Designing a minibinder against HxsD

How can a small protein cover a helical surface where greasy side chains lie among charged and polar ones? Burying hydrocarbon is generally favorable, but burying a charge or a hydrogen-bonding group without a partner is costly. This is the problem posed by the target, the His-Xaa-Ser system protein HxsD from Bacteroidales.

Target sequence: MTDFRKIAENFIRFSVDTQIYNDTVISKVLYWLTDSYLISRNTSTDTIQSIELKKKEGIFIQEEIDQLERKLNQDFIDYKVRDIVGQETHNIRDILYVKAFANNDEFEDYMLTGE

Starting binder, 81 residues in three helices: SFEEELDRRIERIAVDELVEDFVEHLLDHPENRERRIANAIRATREILEEIRSGNAPGMSPKERERIERVLERLLRKLERQ

Predicted structure:
Amino acid sequence: MTDFRKIAENFIRFSVDTQIYNDTVISKVLYWLTDSYLISRNTSTDTIQSIELKKKEGIFIQEEIDQLERKLNQDFIDYKVRDIVGQETHNIRDILYVKAFANNDEFEDYMLTGE
Amino acid sequence: SFEEELDRRIERIAVDELVEDFVEHLLDHPENRERRIANAIRATREILEEIRSGNAPGMSPKERERIERVLERLLRKLERQ
């Protein structure tokens, strides 16, 4: 996340490198903000999205801006890590749950390595 | 470094999801608990055997080592139940 700044009394803008953060990660980070802010996402370049947050009522005070920047930086890293873990582990997790909780008859129908 | 911190966070979350949360779910349902634990042990051993035998398509060496450590931790935790 770069170029985080207030551009008007009730507007913040920042940029996201889409080579680092895919659309799923960006969408998950922004989802929790939709209750408090009006959000727009715009493609600036092939590798940059510009994101704008509009406060629904009132203006941004500096402490609120600083807290929001810290939260967003933490959330982008957190959801990136969760995305990596999901990609590496989702098949193994699904197999463990299916095999552990299955009845014997259903268990045989879902084994991919069962020849 | 940033990459080292990222790797530590990845492994921590993988342990939380594949070991701690999974075992908690196995134990929260009293019906057939012993059978579910036995099934989980068998499944974990089978997956470990596949990975150790080189049957881990699409995994980098780093991913494989991480998953092996996580599954070994899962197996030890299940065997104590």

All structures here are computed, and their consequences for binding are predictions that no experiment has checked. Each mutant is made from, and compared with, the best design so far, called the baseline. Residues belong to the binder unless marked as the target's.

1. Can D28Q be regarded as beneficial for predicted engagement of the target? No, it is inconsequential. Position 28, in helix 1, makes no lasting contact with the target as either aspartate or glutamine, so the charge removed has no evident role at the interface. R36 loses touch with target A100 at no apparent cost. The starting design remains the baseline.

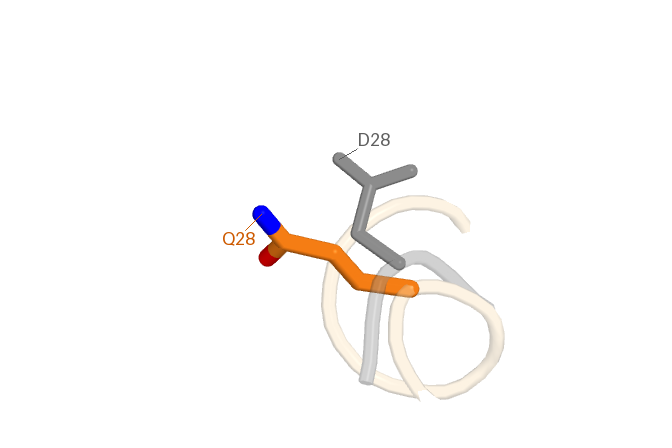
D28Q, with the old side chain in gray and the new in orange; target residues, blue in close-ups, are too distant to appear here. The close-ups each come from a single predicted structure, whose polar contacts are dashed; the description keeps to bonds found in a majority of the models.

2. Does the I47M mutant lose predicted affinity for the target? No, affinity is preserved in the model. From helix 2, isoleucine and methionine both rest against target I92, I95 and L96, suggesting that this hydrophobic patch accepts either a branched or a flexible nonpolar chain. L18 and I67 also reach target I92, without a clear benefit, and the substitution is not kept.

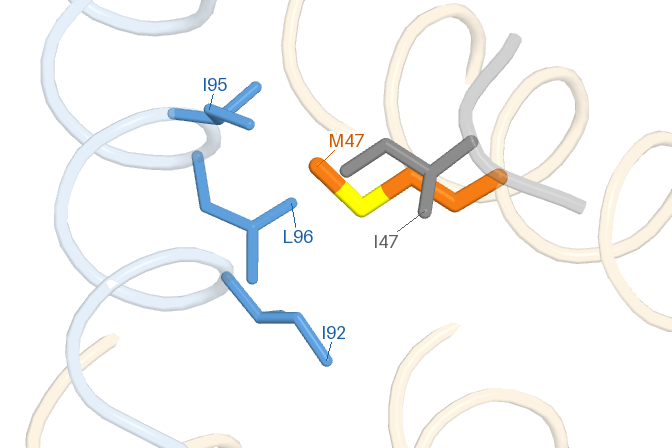
I47M beside target I92, I95 and L96.

3. In what direction, if any, would E17V+H25V move binding? It is predicted to stay put. In helix 1, E17 grazes target V85 and T89, while V17 grazes target T89 and R93. V25 gives up histidine's hydrogen bond to target Y97, but still lies against that ring and adds target F101. These changes may offset each other, and the baseline stands.

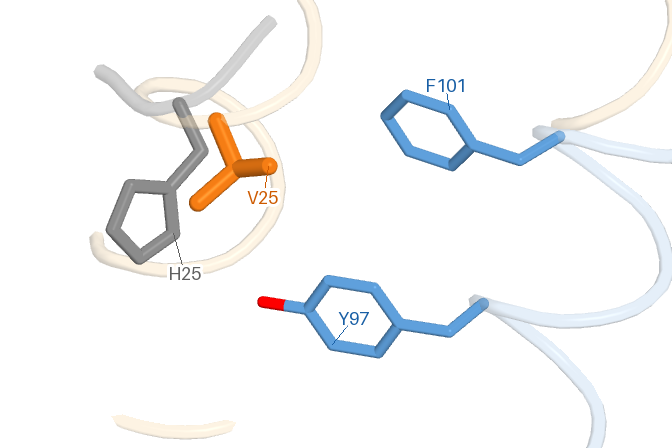
H25V beside target Y97 and F101.

4. Can L26Y+R42S be expected to benefit engagement? No, it is predicted to be strongly detrimental. L26 in helix 1 touches target F101; tyrosine also reaches target Y97 and A100, and hydrogen-bonds to target N104 and the backbone of target A100. In helix 2, S42 brushes target N103, where R42 has no stable partner. However, I13, L18 and F22 lose contact with target V81, T89 and A100, respectively. New polar bonds may come at the expense of the wider fit, though neither substitution is tested alone. Both are dropped.

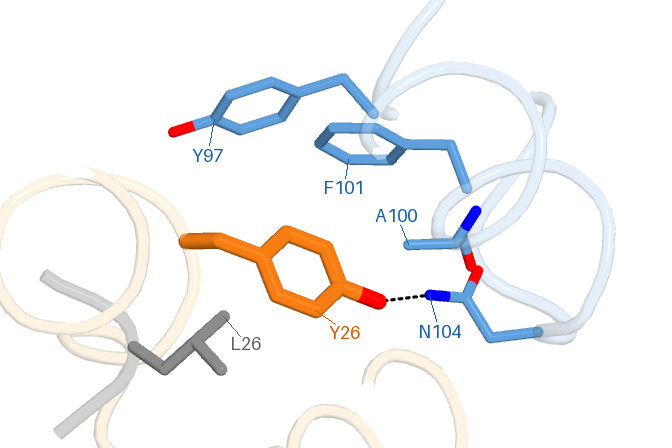
L26Y with target Y97, A100, F101 and N104, the old binder superimposed on the new pose.

5. Does the I10V mutant lose affinity? No, it gains predicted affinity. Valine is one carbon smaller, yet meets the same target residues from helix 1: V81, I84 and V85. L6 gains target I84 and I67 gains target I92, while I13 leaves target V81. The smaller side chain plausibly lets the helices settle together more comfortably. I10V enters the baseline.

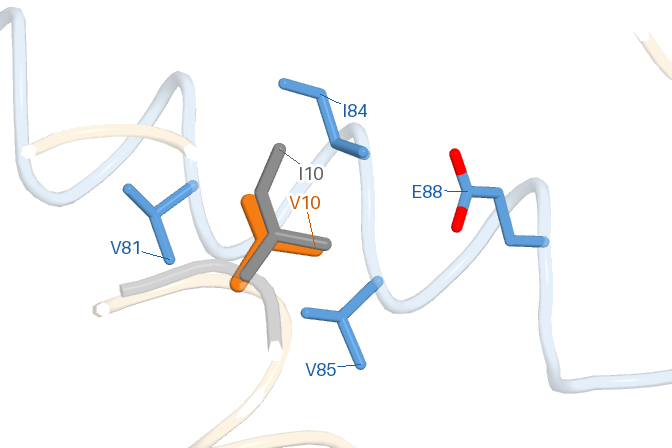
I10V with target V81, I84, V85 and E88.

6. In what direction, if any, would E50Q+E63A move binding? Upward, by prediction. E63 in helix 3 holds a negative charge close to target E88, and alanine keeps the contact without the charge. Position 50 in helix 2 has no regular partner before or after, while F2 newly meets target I20. Relief of repulsion is a reasonable explanation, although the pair does not separate the two contributions. Both are carried forward.

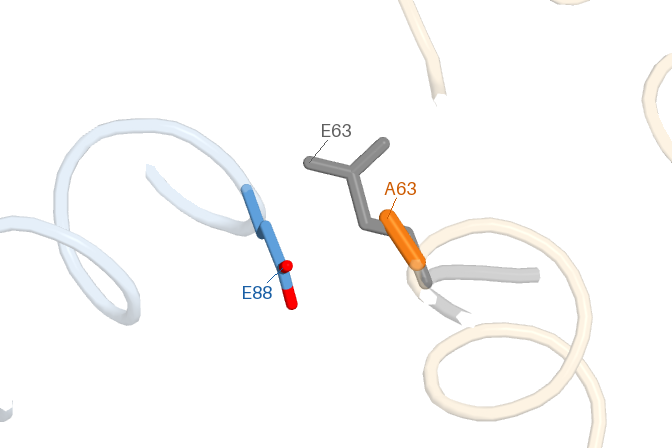
E63A beside target E88.

7. Can I13D be regarded as beneficial? No, it is highly detrimental to modeled binding. I13 in helix 1 leans on target V85, whereas aspartate finds no steady partner. L6 also loses target K80 and I84, and R9 loses target V81, as new contacts form farther along the helix. The damage may reflect this wider shift of helix 1 more than the single lost contact. The baseline keeps I13.

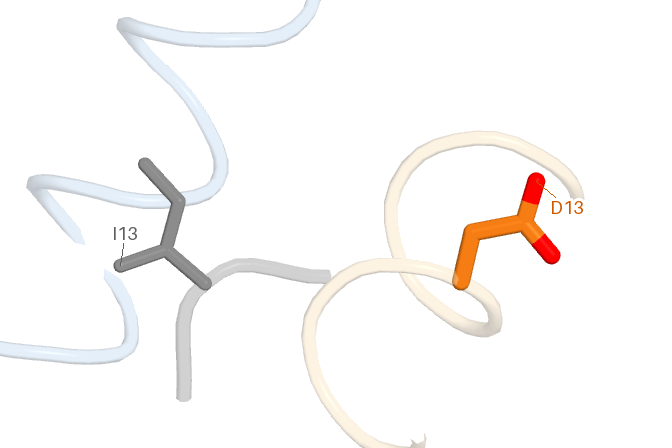
I13D, with the old binder superimposed on the new pose and no target residue near enough to draw.

8. Does the A14S+H25V mutant lose affinity? No, its computed affinity rises. In helix 1, A14 skims target T89, and serine skims both target V85 and T89. V25 again trades the hydrogen bond to target Y97 for nonpolar contact with target Y97 and F101, while N39 gains a hydrogen bond to the backbone of target A100. H25V has already appeared in a neutral pair on an earlier baseline, so the gain cannot be assigned to either substitution alone. Both join the baseline.

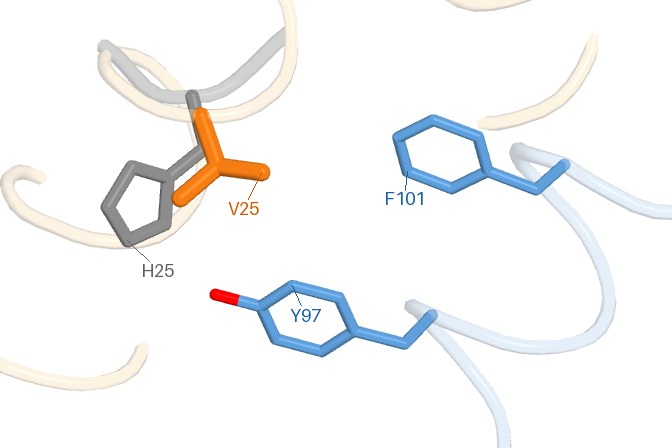
H25V, here made together with A14S, beside target Y97 and F101.

9. Which way, if at all, would F22M move binding? Sharply downward, in the model. The F22 ring in helix 1 lies against target L96, Y97 and A100. Methionine keeps the first two but exchanges target A100 for target R93. F2, V10 and L26 also lose target I20, V85 and F101, respectively. A flat, rigid ring apparently seats the helix in a way that a flexible chain does not. F22 stays.

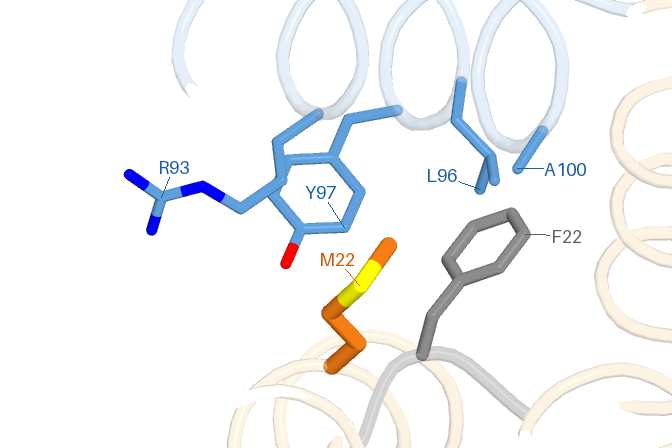
F22M with target R93, L96, Y97 and A100.

10. Can I13D+S14M be expected to help engagement? No, its predicted effect is negligible. D13 only grazes target V81 and V85, giving up isoleucine's firmer contact with the latter. M14 settles against target E88 and T89, going beyond serine's light touch, and E17 forms a salt bridge with target R93. These gains may compensate for the aspartate, but the baseline has also changed since mutant 7, so a rescue by methionine is uncertain. Neither is kept.

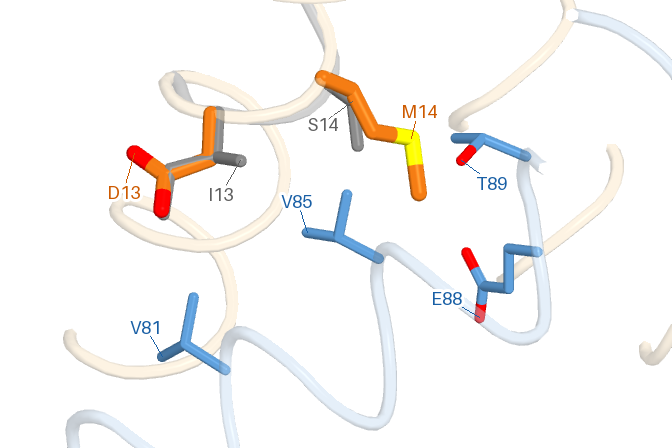
I13D+S14M with target V81, V85, E88 and T89.

11. Does the I13V+F22W mutant lose affinity? Yes, a great deal of predicted affinity is lost. V13 retains target V85 and adds target V81. W22, however, leaves target L96, Y97 and A100 for target T89 and R93, and L26 slides from target F101 to target L96 and Y97. Tryptophan may be too bulky for phenylalanine's place, though I13V could share the blame. The baseline is unchanged.

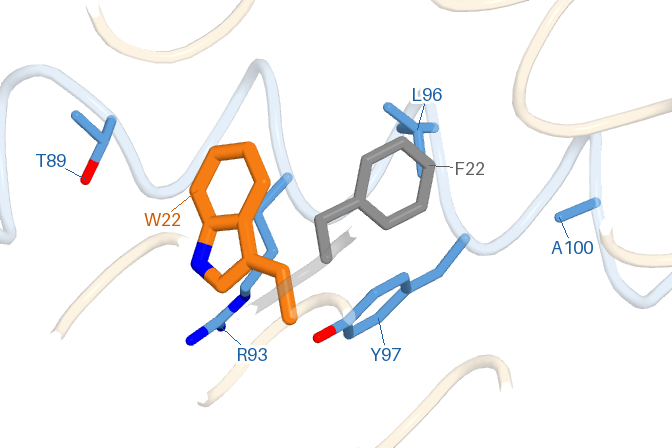
F22W with target T89, R93, L96, Y97 and A100.

12. In what direction, if any, would F22H+A40Q move binding? Steeply downward, by prediction. The mutant cannot be placed reliably on the target, so its contacts are unknown. Histidine puts a polar ring where F22 meets target L96, Y97 and A100, and glutamine adds polar bulk in helix 2, where A40 just reaches target A100. Either could disturb this largely nonpolar region. Both are discarded.

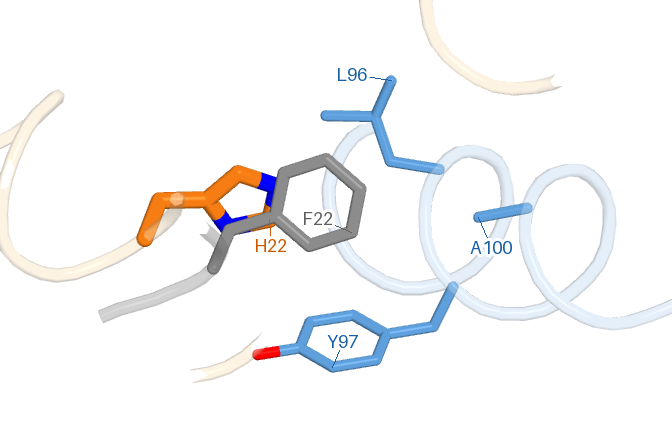
F22H superimposed on the earlier design's pose, with target L96, Y97 and A100.

13. Can A56V be regarded as beneficial? No, it is inconsequential for modeled binding. A56 sits in a loop with no persistent target contact. Valine reaches target L112 and T113, and Q50 also meets target L112. These residues lie near the end of the target chain, where flexibility may make added contact worth little. The baseline keeps alanine.

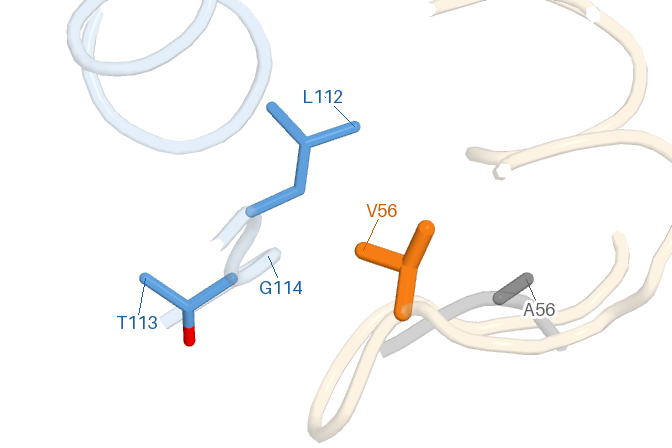
A56V with target L112, T113 and G114.

14. Does the L18D+H29F mutant lose affinity? Yes, the predicted loss is large. In the baseline, L18 in helix 1 rests on target T89 and R93, while the loop residue H29 has no stable partner. No trustworthy arrangement emerges for the mutant. Aspartate might seem a match for arginine, but leucine probably uses the hydrocarbon parts of these target side chains, which a short, charged group covers poorly. H29F may also contribute, and neither is retained.

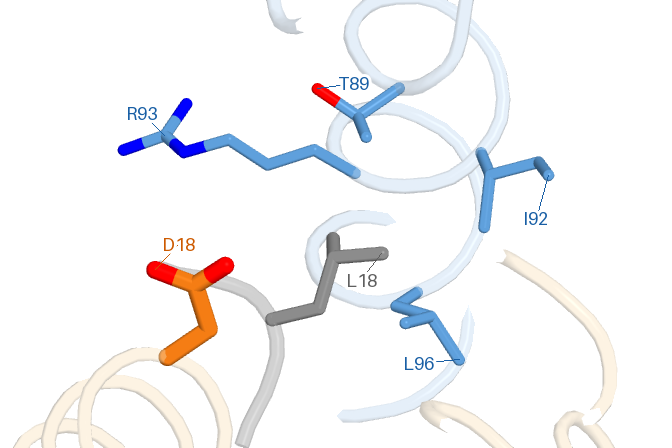
L18D superimposed on the earlier design's pose, with target T89, I92, R93 and L96.

15. Which way, if at all, would I47R+A63I move binding? Far downward, as computed. The complex is too uncertain for new contacts to be read. Arginine would bring a charge to target I92, I95 and L96, a patch that accepts both isoleucine and methionine, and burying it there is likely costly. Isoleucine at 63 might also crowd target E88, which alanine already touches. The baseline stands.

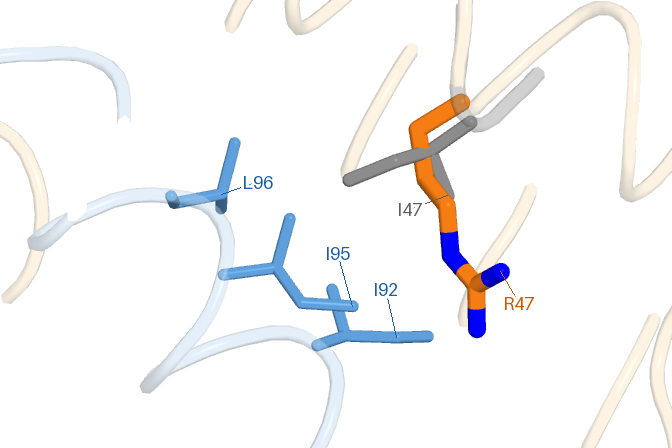
I47R superimposed on the earlier design's pose, with target I92, I95 and L96.

16. Can I13E+I67N be expected to benefit engagement? No, predicted binding hardly changes. E13 keeps isoleucine's contact with target V85 and adds target V81, perhaps through its methylene groups. In helix 3, I67 leans on target E88, whereas asparagine hydrogen-bonds to that residue's backbone and touches target I92. E17 also pairs with target R93. Polar side chains seem tolerable in this combination, but it is not adopted.

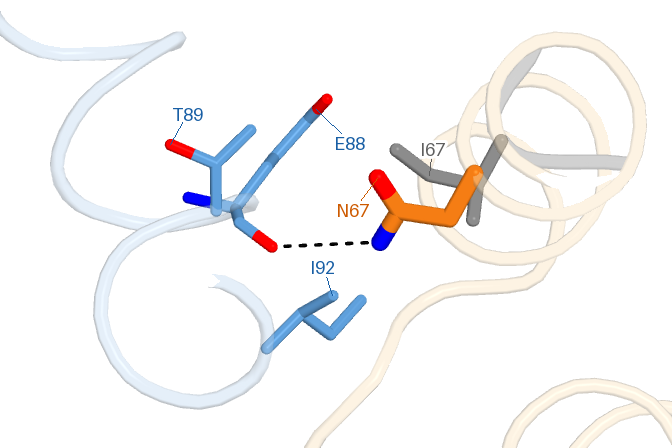
I67N with target E88, T89 and I92.

17. Does the E46R mutant lose affinity? No, modeled affinity is preserved. E46 in helix 2 forms a salt bridge with target K99. Arginine bridges to target D109 instead, and R42 gains a bridge to target D105. With charges of both signs within reach, one pairing appears to replace another. E46 remains in the baseline.

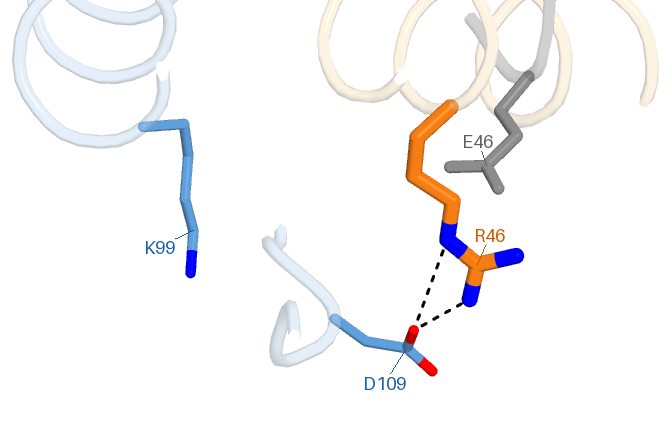
E46R with target K99 and D109.

18. In what direction, if any, would I13S+A40V move binding? It is expected to stay put. Serine only brushes target V81 and V85, loosening isoleucine's hold on the latter, while V40 turns alanine's marginal contact with target A100 into a full one. R36 also gains target A100, but N39 loses its hydrogen bond there, V25 leaves target Y97, and R35 no longer rests on target N103. Gains and losses may cancel, and the baseline is retained.

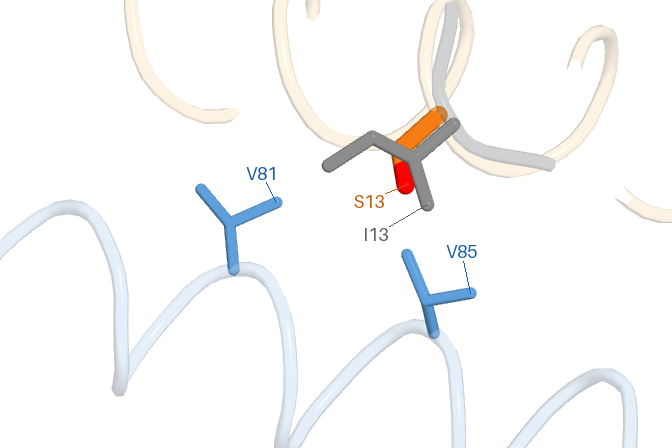
I13S beside target V81 and V85.

The best design overall is mutant 8, which carries I10V+A14S+H25V+E50Q+E63A. It is predicted to bind far better than the starting design, and its interface is modeled with confidence.

Final sequence: SFEEELDRRVERISVDELVEDFVEVLLDHPENRERRIANAIRATREILEQIRSGNAPGMSPKARERIERVLERLLRKLERQ

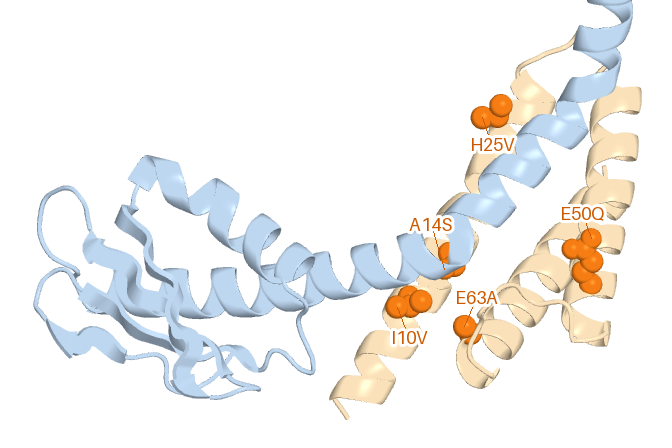
The final complex, with the target in pale blue, the binder in pale orange and side chains that differ from the start as orange spheres.

For this target, the predictions favor a nonpolar core of closely matched shape: phenylalanine at 22 against target L96, Y97 and A100, leucine at 18 against target T89 and R93, and isoleucine or methionine at 47 against target I92, I95 and L96. Valine is preferred to isoleucine at 10, facing target V81, I84 and V85. V25 and L26 cover the aromatic patch of target Y97 and F101, and a small, neutral A63 faces target E88, though the support for V25 and A63 comes from pairs that also introduce S14 and Q50.

The predictions allow more freedom at 46, which takes either charge, and, in some combinations, at 13 and 67. They argue against aspartate alone at 13, against replacing the F22 ring, and, on evidence from paired substitutions, against charge at 18 or 47 and tyrosine at 26. Overall, they favor preserving the fit of the core over adding contacts around its edge.